Substitutions at the interface of an antibody Fv and a cupredoxin domain protein

The target was a cupredoxin domain-containing protein from Burkholderiales, of which the sequence used may be a single domain. Its site was a patch of strands and adjoining loops.

Target sequence: MKSLQRRRFIQQGIACATGALFAAAGSTALAAESATYALTIHDDKFEPETLQVPAGKRVKIAITNARKSPSEFESAELSREKIVPAGLTLDLWIGPLKPGKYAFFDDFNPAVKGWIEVTAKGQ

Starting Fv: VH: QVQLVQSGAEVKKPGASVKVSCKASGFTLTKNGAHWVRQAPGQRLEWMGWIIFLTGVPIYDAKFQGRVTITRDTSASTAYMELSSLRSEDTAVYYCARLDKDTWDFTVWGQGTLVTVSS VL: DIVMTQSPDSLAVSLGERATINCKSSQSLYLPKFGKNLLAWYQQKPGQPPKLLIYWASTRFSGVPDRFSGSGSGTDFTLTISSLQAEDVAVYYCKQSYDGETFGGGTKVEIK

Structure prediction before any mutation:
Amino acid sequence: MKSLQRRRFIQQGIACATGALFAAAGSTALAAESATYALTIHDDKFEPETLQVPAGKRVKIAITNARKSPSEFESAELSREKIVPAGLTLDLWIGPLKPGKYAFFDDFNPAVKGWIEVTAKGQ
Amino acid sequence: QVQLVQSGAEVKKPGASVKVSCKASGFTLTKNGAHWVRQAPGQRLEWMGWIIFLTGVPIYDAKFQGRVTITRDTSASTAYMELSSLRSEDTAVYYCARLDKDTWDFTVWGQGTLVTVSS
Amino acid sequence: DIVMTQSPDSLAVSLGERATINCKSSQSLYLPKFGKNLLAWYQQKPGQPPKLLIYWASTRFSGVPDRFSGSGSGTDFTLTISSLQAEDVAVYYCKQSYDGETFGGGTKVEIK
């Protein structure tokens, strides 16, 4: 029997829309930038295998399941589990994170692994 | 006013192709993609495939592989399904549908497009 | 491929009586990591697209009357209409989403 600990539900705090606003000519005010990073689950890999994100910010990952069966983004290092049904793209918020490399895998297909590589801004 | 609006009915001869459009209104297909399901008269529903709207990658059921082409136009919020080498048994109502993230099931359906294949 | 089998093919029930529809899958639809079965029930009336009634085997979709309930797990599932109404005359389909999407053959419900 699999532990209920694998079913940690991380759905809180994920509500912000992404945006990059550059339309205000002649204005000194800039809208806060947010970024969405795409991740796709395949039968044999994550695409990309290593996702690059900035340190020190909350980031949104849009996870798409291209398989015909359910899959999961699972990472102990990120304290995140997200089951992604076939045919959908779901949002996952992570961070802010320190620079480093954070592993994740598909718990429905555990040989399929990936990494979040977090780099310091302007380094 | 969330809906999927499909193109109108079509009459085709055997061996022709048909292309059905499905336009999202009141929401975007970007996160959900578009699925295609058909139903011949008096028959069960058959899932044909779907397209990942974000990437444009289609996924097909094995039964339709080689004859079906699913595409999308992100700027028009429209998905397309093209079925080639039509036969009389392809006479059916063709539906597009959206999977819902909260149910993992089809909660929004197009009105259906009748495609009639007759000689 | 997962085969979905419904029974009966048709069912005649008096108004206000219970209708029971069965669905069997060729393999388990239970997803242990999610704790749910990936089985849904749809209602379809002539000339209309299907409407979702029940998802995850037993969860009623928003706006669906309380007389509709789903039960079962693994390979055997049941849709129950506790008190049949005139507007419930339709064809009912189960659907699996464990591997691809497969609909059952349907059960036509009529008033006796």

All effects on binding, like the structures themselves, were computed rather than measured. Numbering runs sequentially along each chain and follows no antibody scheme. Binder residues are marked HC (heavy chain) or LC (light chain), and unmarked residues belong to the target.

In the starting model, the heavy chain covered the largely nonpolar stretch from Ile83 to Thr89 and reached Asp91, while the light chain lay against Lys68 to Pro70, Asp107 and Phe108. This Fv was the current lead at the outset.

1. The first mutant carried HC L99I and K101W with LC P32Y and K33Y, and it was strongly disfavored by the calculation. LC Tyr33 hydrogen-bonded to the Asp107 backbone but could not form the lysine's salt bridge, and HC Ile99 reached Leu88 but no longer Gly87. HC Trp101 spread over Pro85 and Leu88 to Leu90, while LC position 32 stayed clear of the target. The pose shifted, and the added surface apparently did not make up for the losses.

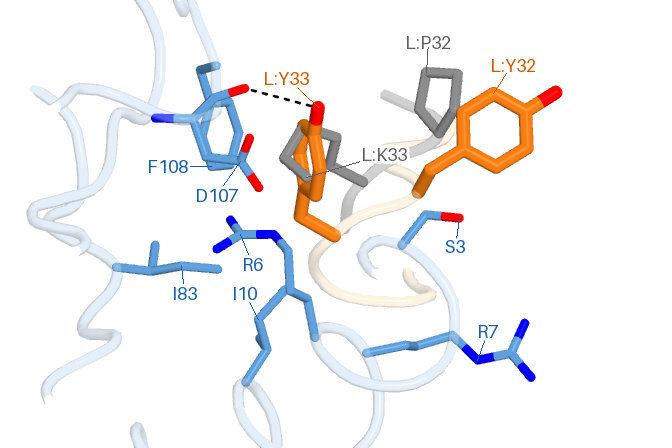
LC K33Y and P32Y with target Arg6, Asp107 and Phe108; old side chains are gray, new ones orange and target residues blue. The close-ups each come from a single predicted structure, whose polar contacts are dashed; only those that persist from model to model count as bonds in the text.

2. Predicted binding was reduced by HC T30A and L99Y with LC G100I. HC Tyr99 missed Gly87, and HC Asn32 lost its contact with Leu88. LC Ile100 preserved the backbone hydrogen bond to Lys68 and also leaned against that residue, while HC position 30 had no lasting contact. The poorer fit around Gly87 and Leu88 was a plausible cause.

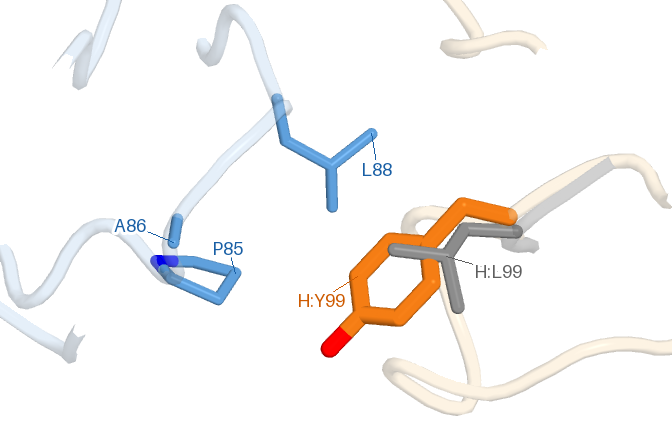
HC L99Y with target Pro85, Ala86 and Leu88, the old binder overlaid on the new pose.

3. For HC N32E and L99D with LC S97P, the predicted effect was strongly negative. HC Glu32 only grazed Leu88, HC Asp99 lost Gly87, and in the shifted pose HC Lys31 gave up its backbone hydrogen bond to Thr89. LC position 97 made no stable contact. Two carboxylates beside a leucine were probably costly, because charged groups shed water reluctantly.

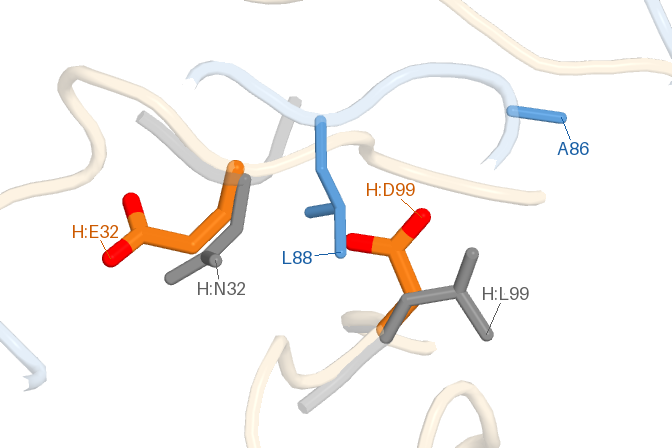
HC L99D and N32E with target Ala86 and Leu88, the old binder overlaid on the new pose.

4. HC W104F with LC K33D was computed to be highly unfavorable. LC Lys33 had formed a salt bridge with Asp107, whereas the aspartate faced the like charges of Glu72 and Asp107. The smaller ring of HC Phe104 retained Pro85 and Leu88 but fell short of Ile83, and HC Leu99 slipped off Gly87. Repulsion and lost packing may both have contributed.

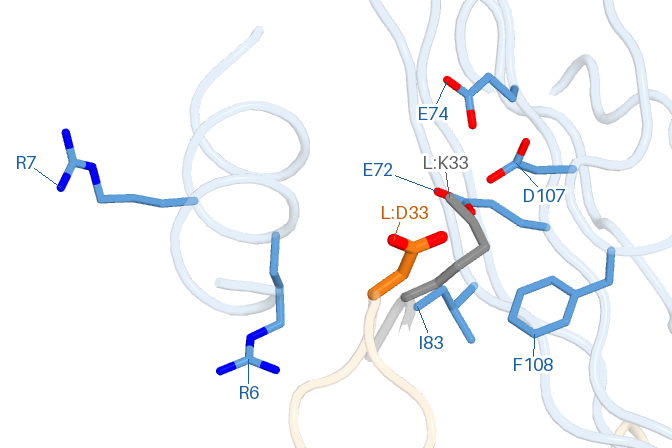
LC K33D with target Glu72, Glu74, Asp107 and Phe108.

5. HC L29F and N32Q with LC F61E improved predicted binding, and this mutant became the current lead. Where HC Asn32 had rested on Leu88, the longer glutamine hydrogen-bonded to the Thr89 backbone. The other two positions had no persistent target contact before or after. The new bond was thus the most visible explanation, although no mutant isolated it.

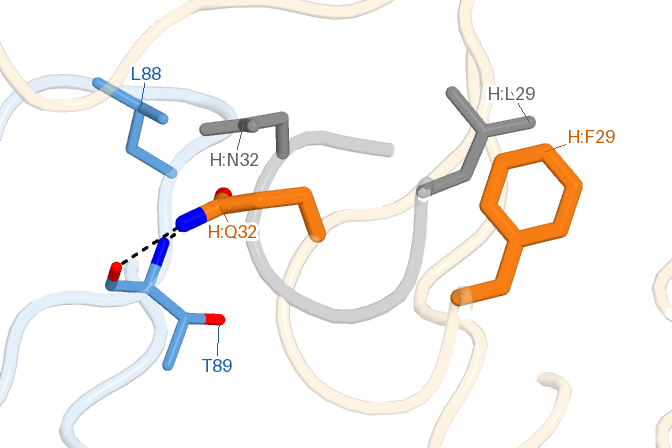
HC N32Q and L29F with target Leu88 and Thr89.

6. LC F34Y with L38M was disfavored by the calculation. LC Tyr34 lay against Ile83 as the phenylalanine had, and LC Met38 lost only a marginal contact with Pro70. The pose moved, but the contacts offered no clear explanation.

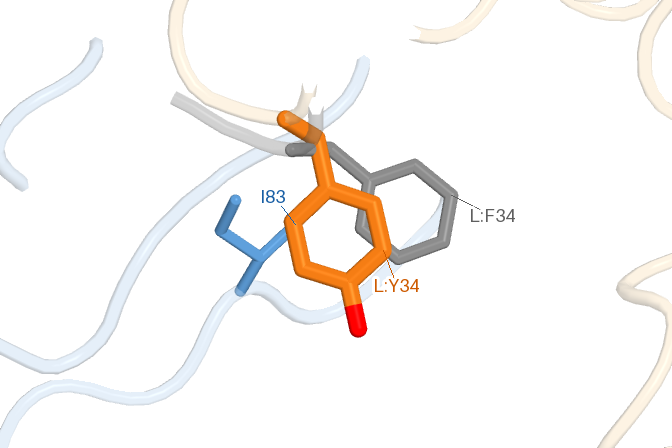
LC F34Y with target Ile83.

7. HC K31Y with LC E101R was computed to be favorable, and both substitutions entered the current lead. HC Lys31 had paired with Asp91 but also sat near the positive Lys60. In a shifted pose, the tyrosine instead covered Thr36, Ala38, Ala62 and Thr89, small residues that leave room for a ring. LC Arg101 added a hydrogen bond to the Ala86 backbone, so either substitution could have supplied the gain.

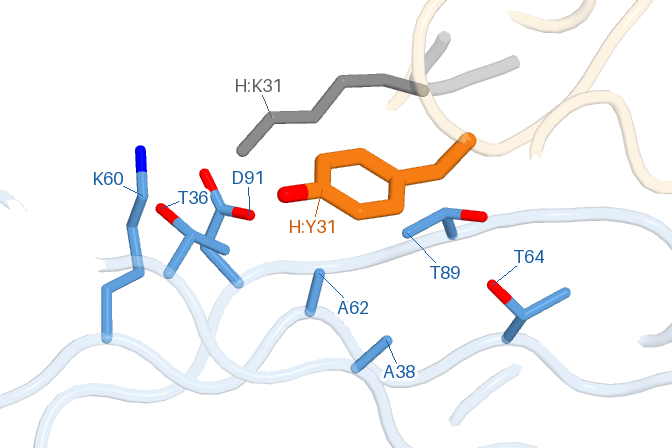
HC K31Y with target Thr36, Ala38, Lys60, Ala62, Thr89 and Asp91.

8. With HC H35S, I59L and W104K, the predicted effect was negative. HC Ser35 lost the histidine's packing and hydrogen bond at Gly87, and HC Lys104 left the nonpolar patch of Ile83, Pro85 and Leu88. HC Leu59 gained contact with Lys68, but the Fv shifted, and the hydrogen bonds from HC Gln32 to Thr89 and HC Tyr60 to Lys68 disappeared. Removing two rings probably loosened the center of the interface.

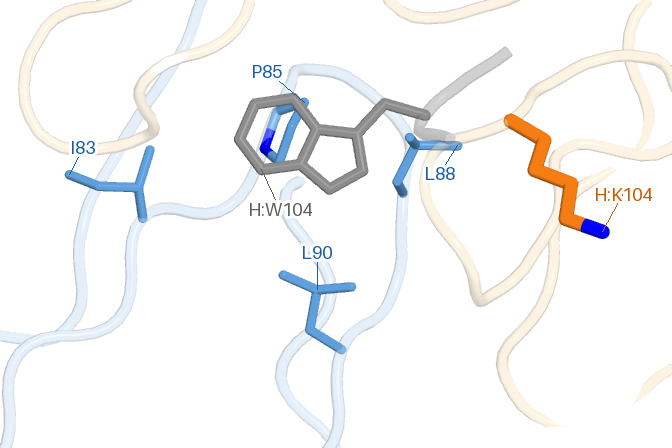
HC W104K with target Ile83, Pro85, Leu88 and Leu90.

9. Pairing HC L99I with LC F34Y greatly reduced predicted binding. LC Tyr34 gained a hydrogen bond to Glu72, but HC Ile99 again missed Gly87, perhaps because isoleucine branches closer to the backbone than leucine. Packing was also lost between HC Tyr31 and Ala38, LC Leu31 and Pro70, and LC Lys33 and Asp107. Two conservative substitutions had thus disturbed contacts on both chains.

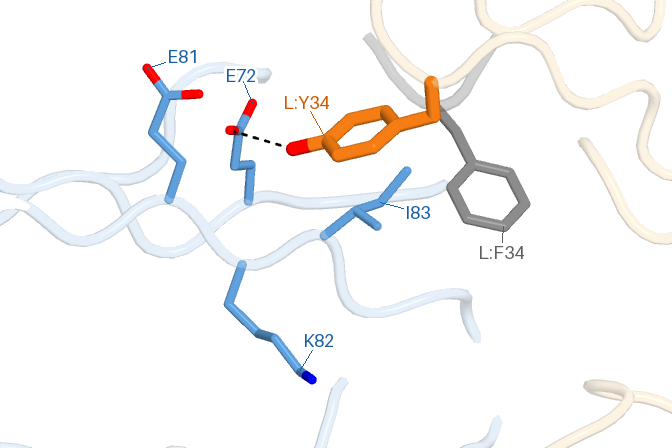
LC F34Y with target Glu72, Glu81 and Ile83, the old binder overlaid on the new pose.

10. The mutant combining HC A34T and K101E with LC D99L and R101M was favored by the calculation and became the current lead. HC Glu101 settled against Leu90 and LC Leu99 against Lys68, firming up marginal contacts. LC Met101 gave up the hydrogen bond to Ala86, and HC Thr34 made no lasting contact. As the pose shifted, HC Tyr31 left Thr36 and Ala38, while HC Phe29 met Thr89, Leu90 and Asp91. The new packing presumably outweighed the losses.

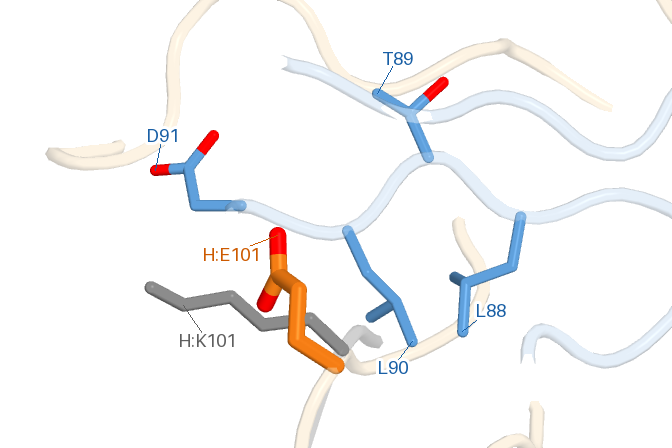
HC K101E with target Leu88, Thr89, Leu90 and Asp91.

11. HC Y31S and Q32L with LC K33N and L99Q had a negative predicted effect. HC Ser31 lacked the hydrogen bonds that the tyrosine by then made to Lys60 and Asp91, HC Leu32 could not bond to Thr89, and HC Phe29 disengaged. LC Asn33 replaced salt bridges to Glu72, Glu74 and Asp107 with hydrogen bonds to Glu72 and Asp107, probably a poorer match for an acidic cluster. LC Gln99 only brushed Lys68 and Ser69.

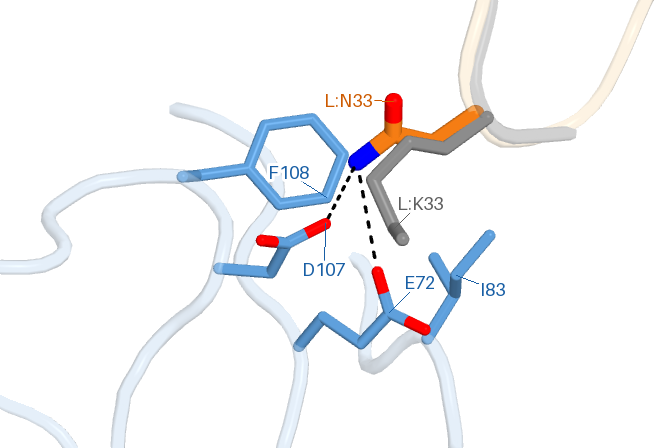
LC K33N with target Glu72, Asp107 and Phe108, the old binder overlaid on the new pose.

12. After HC L54R with LC L38M and Y98M, predicted binding was essentially unchanged, and the current lead was retained. HC Arg54 gained contact with Ala38 and LC Met98 with Pro70, while LC Met38 remained peripheral. HC Phe29 lost its hold on Thr89 to Asp91. Either the gains offset that loss, or the phenylalanine's contacts mattered little.

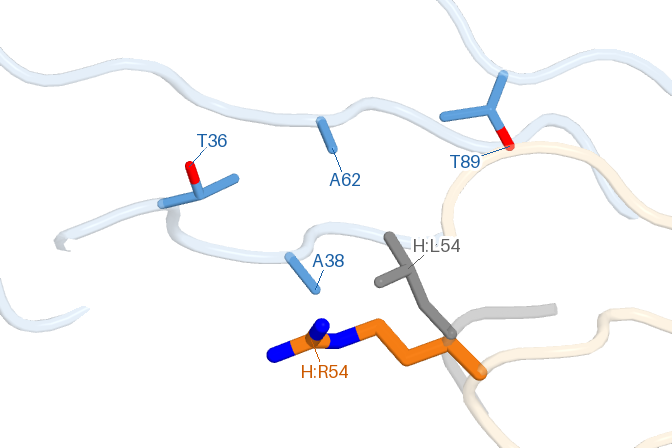
HC L54R with target Thr36, Ala38, Ala62 and Thr89.

13. HC Y31K, Q32G, P58T and E101K were together computed to be unfavorable. HC Lys31 put a positive charge back beside Lys60, and HC Gly32 had no side chain to bond with Thr89. HC Lys101 made only glancing contacts, HC Phe29 came away, and HC position 58 stayed off the target. Repulsion and lost hydrogen bonds were the likely costs.

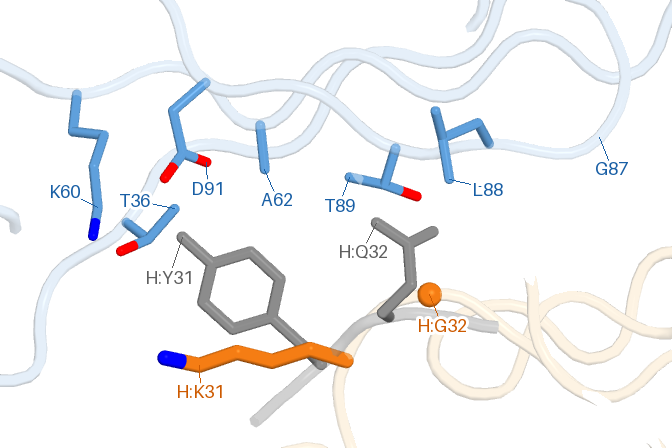
HC Y31K and Q32G with target Lys60, Leu88, Thr89 and Asp91.

14. HC L54E and I59F with LC F34Y and L99I reduced predicted binding. HC Phe59 and LC Tyr34 preserved the contacts with Ala66 and Ile83, respectively, and HC Glu54 stayed marginal. LC Ile99, however, scarcely reached Lys68. The altered pose detached HC Phe29 and brought HC Glu101 near the like-charged Asp91, which may have added to the penalty.

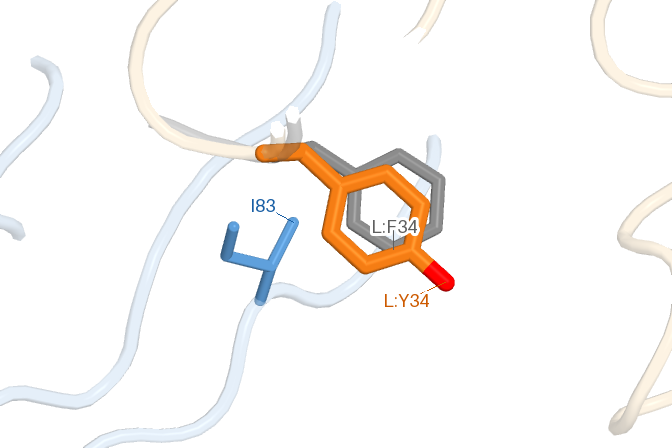
LC F34Y with target Ile83, the old binder overlaid on the new pose.

15. The adjacent substitutions LC Y98L, L99P and G100A were disfavored by the calculation. LC Leu98 rested on Pro70 and LC Ala100 kept the backbone hydrogen bond to Lys68, but LC Pro99 retained little of the leucine's contact with that lysine. The pose shifted, and HC Phe29 lost Leu90. Weaker packing, or proline's constraint on the loop, could have been responsible.

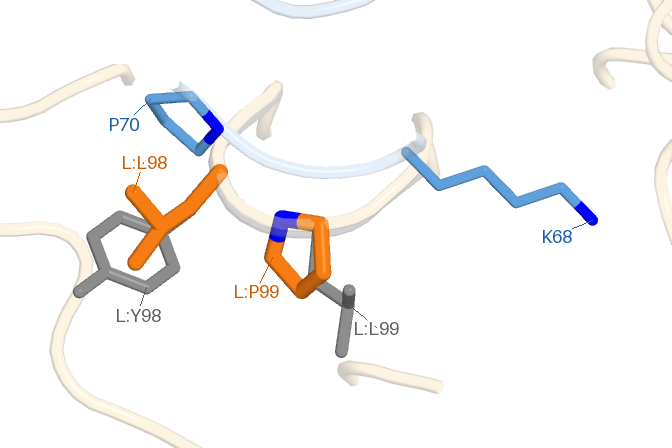
LC Y98L and L99P with target Lys68 and Pro70, the old binder overlaid on the new pose.

The best design overall was mutant 10, which carried HC L29F, K31Y, N32Q, A34T and K101E with LC F61E, D99L and E101M. Its predicted binding was greatly improved over that of the starting Fv, and its interface was modelled with confidence.

Final Fv: VH: QVQLVQSGAEVKKPGASVKVSCKASGFTFTYQGTHWVRQAPGQRLEWMGWIIFLTGVPIYDAKFQGRVTITRDTSASTAYMELSSLRSEDTAVYYCARLDEDTWDFTVWGQGTLVTVSS VL: DIVMTQSPDSLAVSLGERATINCKSSQSLYLPKFGKNLLAWYQQKPGQPPKLLIYWASTRESGVPDRFSGSGSGTDFTLTISSLQAEDVAVYYCKQSYLGMTFGGGTKVEIK

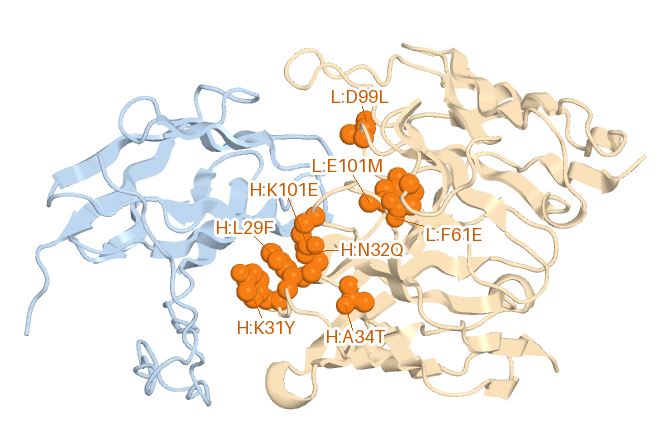
The final complex, with the target pale blue, the binder pale orange and side chains that differ from the start as orange spheres.

At the center of this site, the predictions favored closely fitted, mostly nonpolar side chains: HC Leu99 on Gly87 and Leu88, HC Trp104 across Ile83, Pro85 and Leu88, and LC Phe34 on Ile83, with HC His35 bonding to the Gly87 backbone. On one flank they favored neutral hydrogen-bonding residues, HC Tyr31 for Lys60 and Asp91 and HC Gln32 for the Thr89 backbone. On the other they favored a positive charge, LC Lys33, at Glu72, Glu74 and Asp107, along with LC Leu99 against Lys68.

The predictions argued against acid at LC position 33, lysine beside Lys60, replacement of HC Trp104 or HC Leu99, and even tyrosine at LC position 34. Because the substitutions were always made in groups, these preferences were inferred from the contacts and not established for single residues.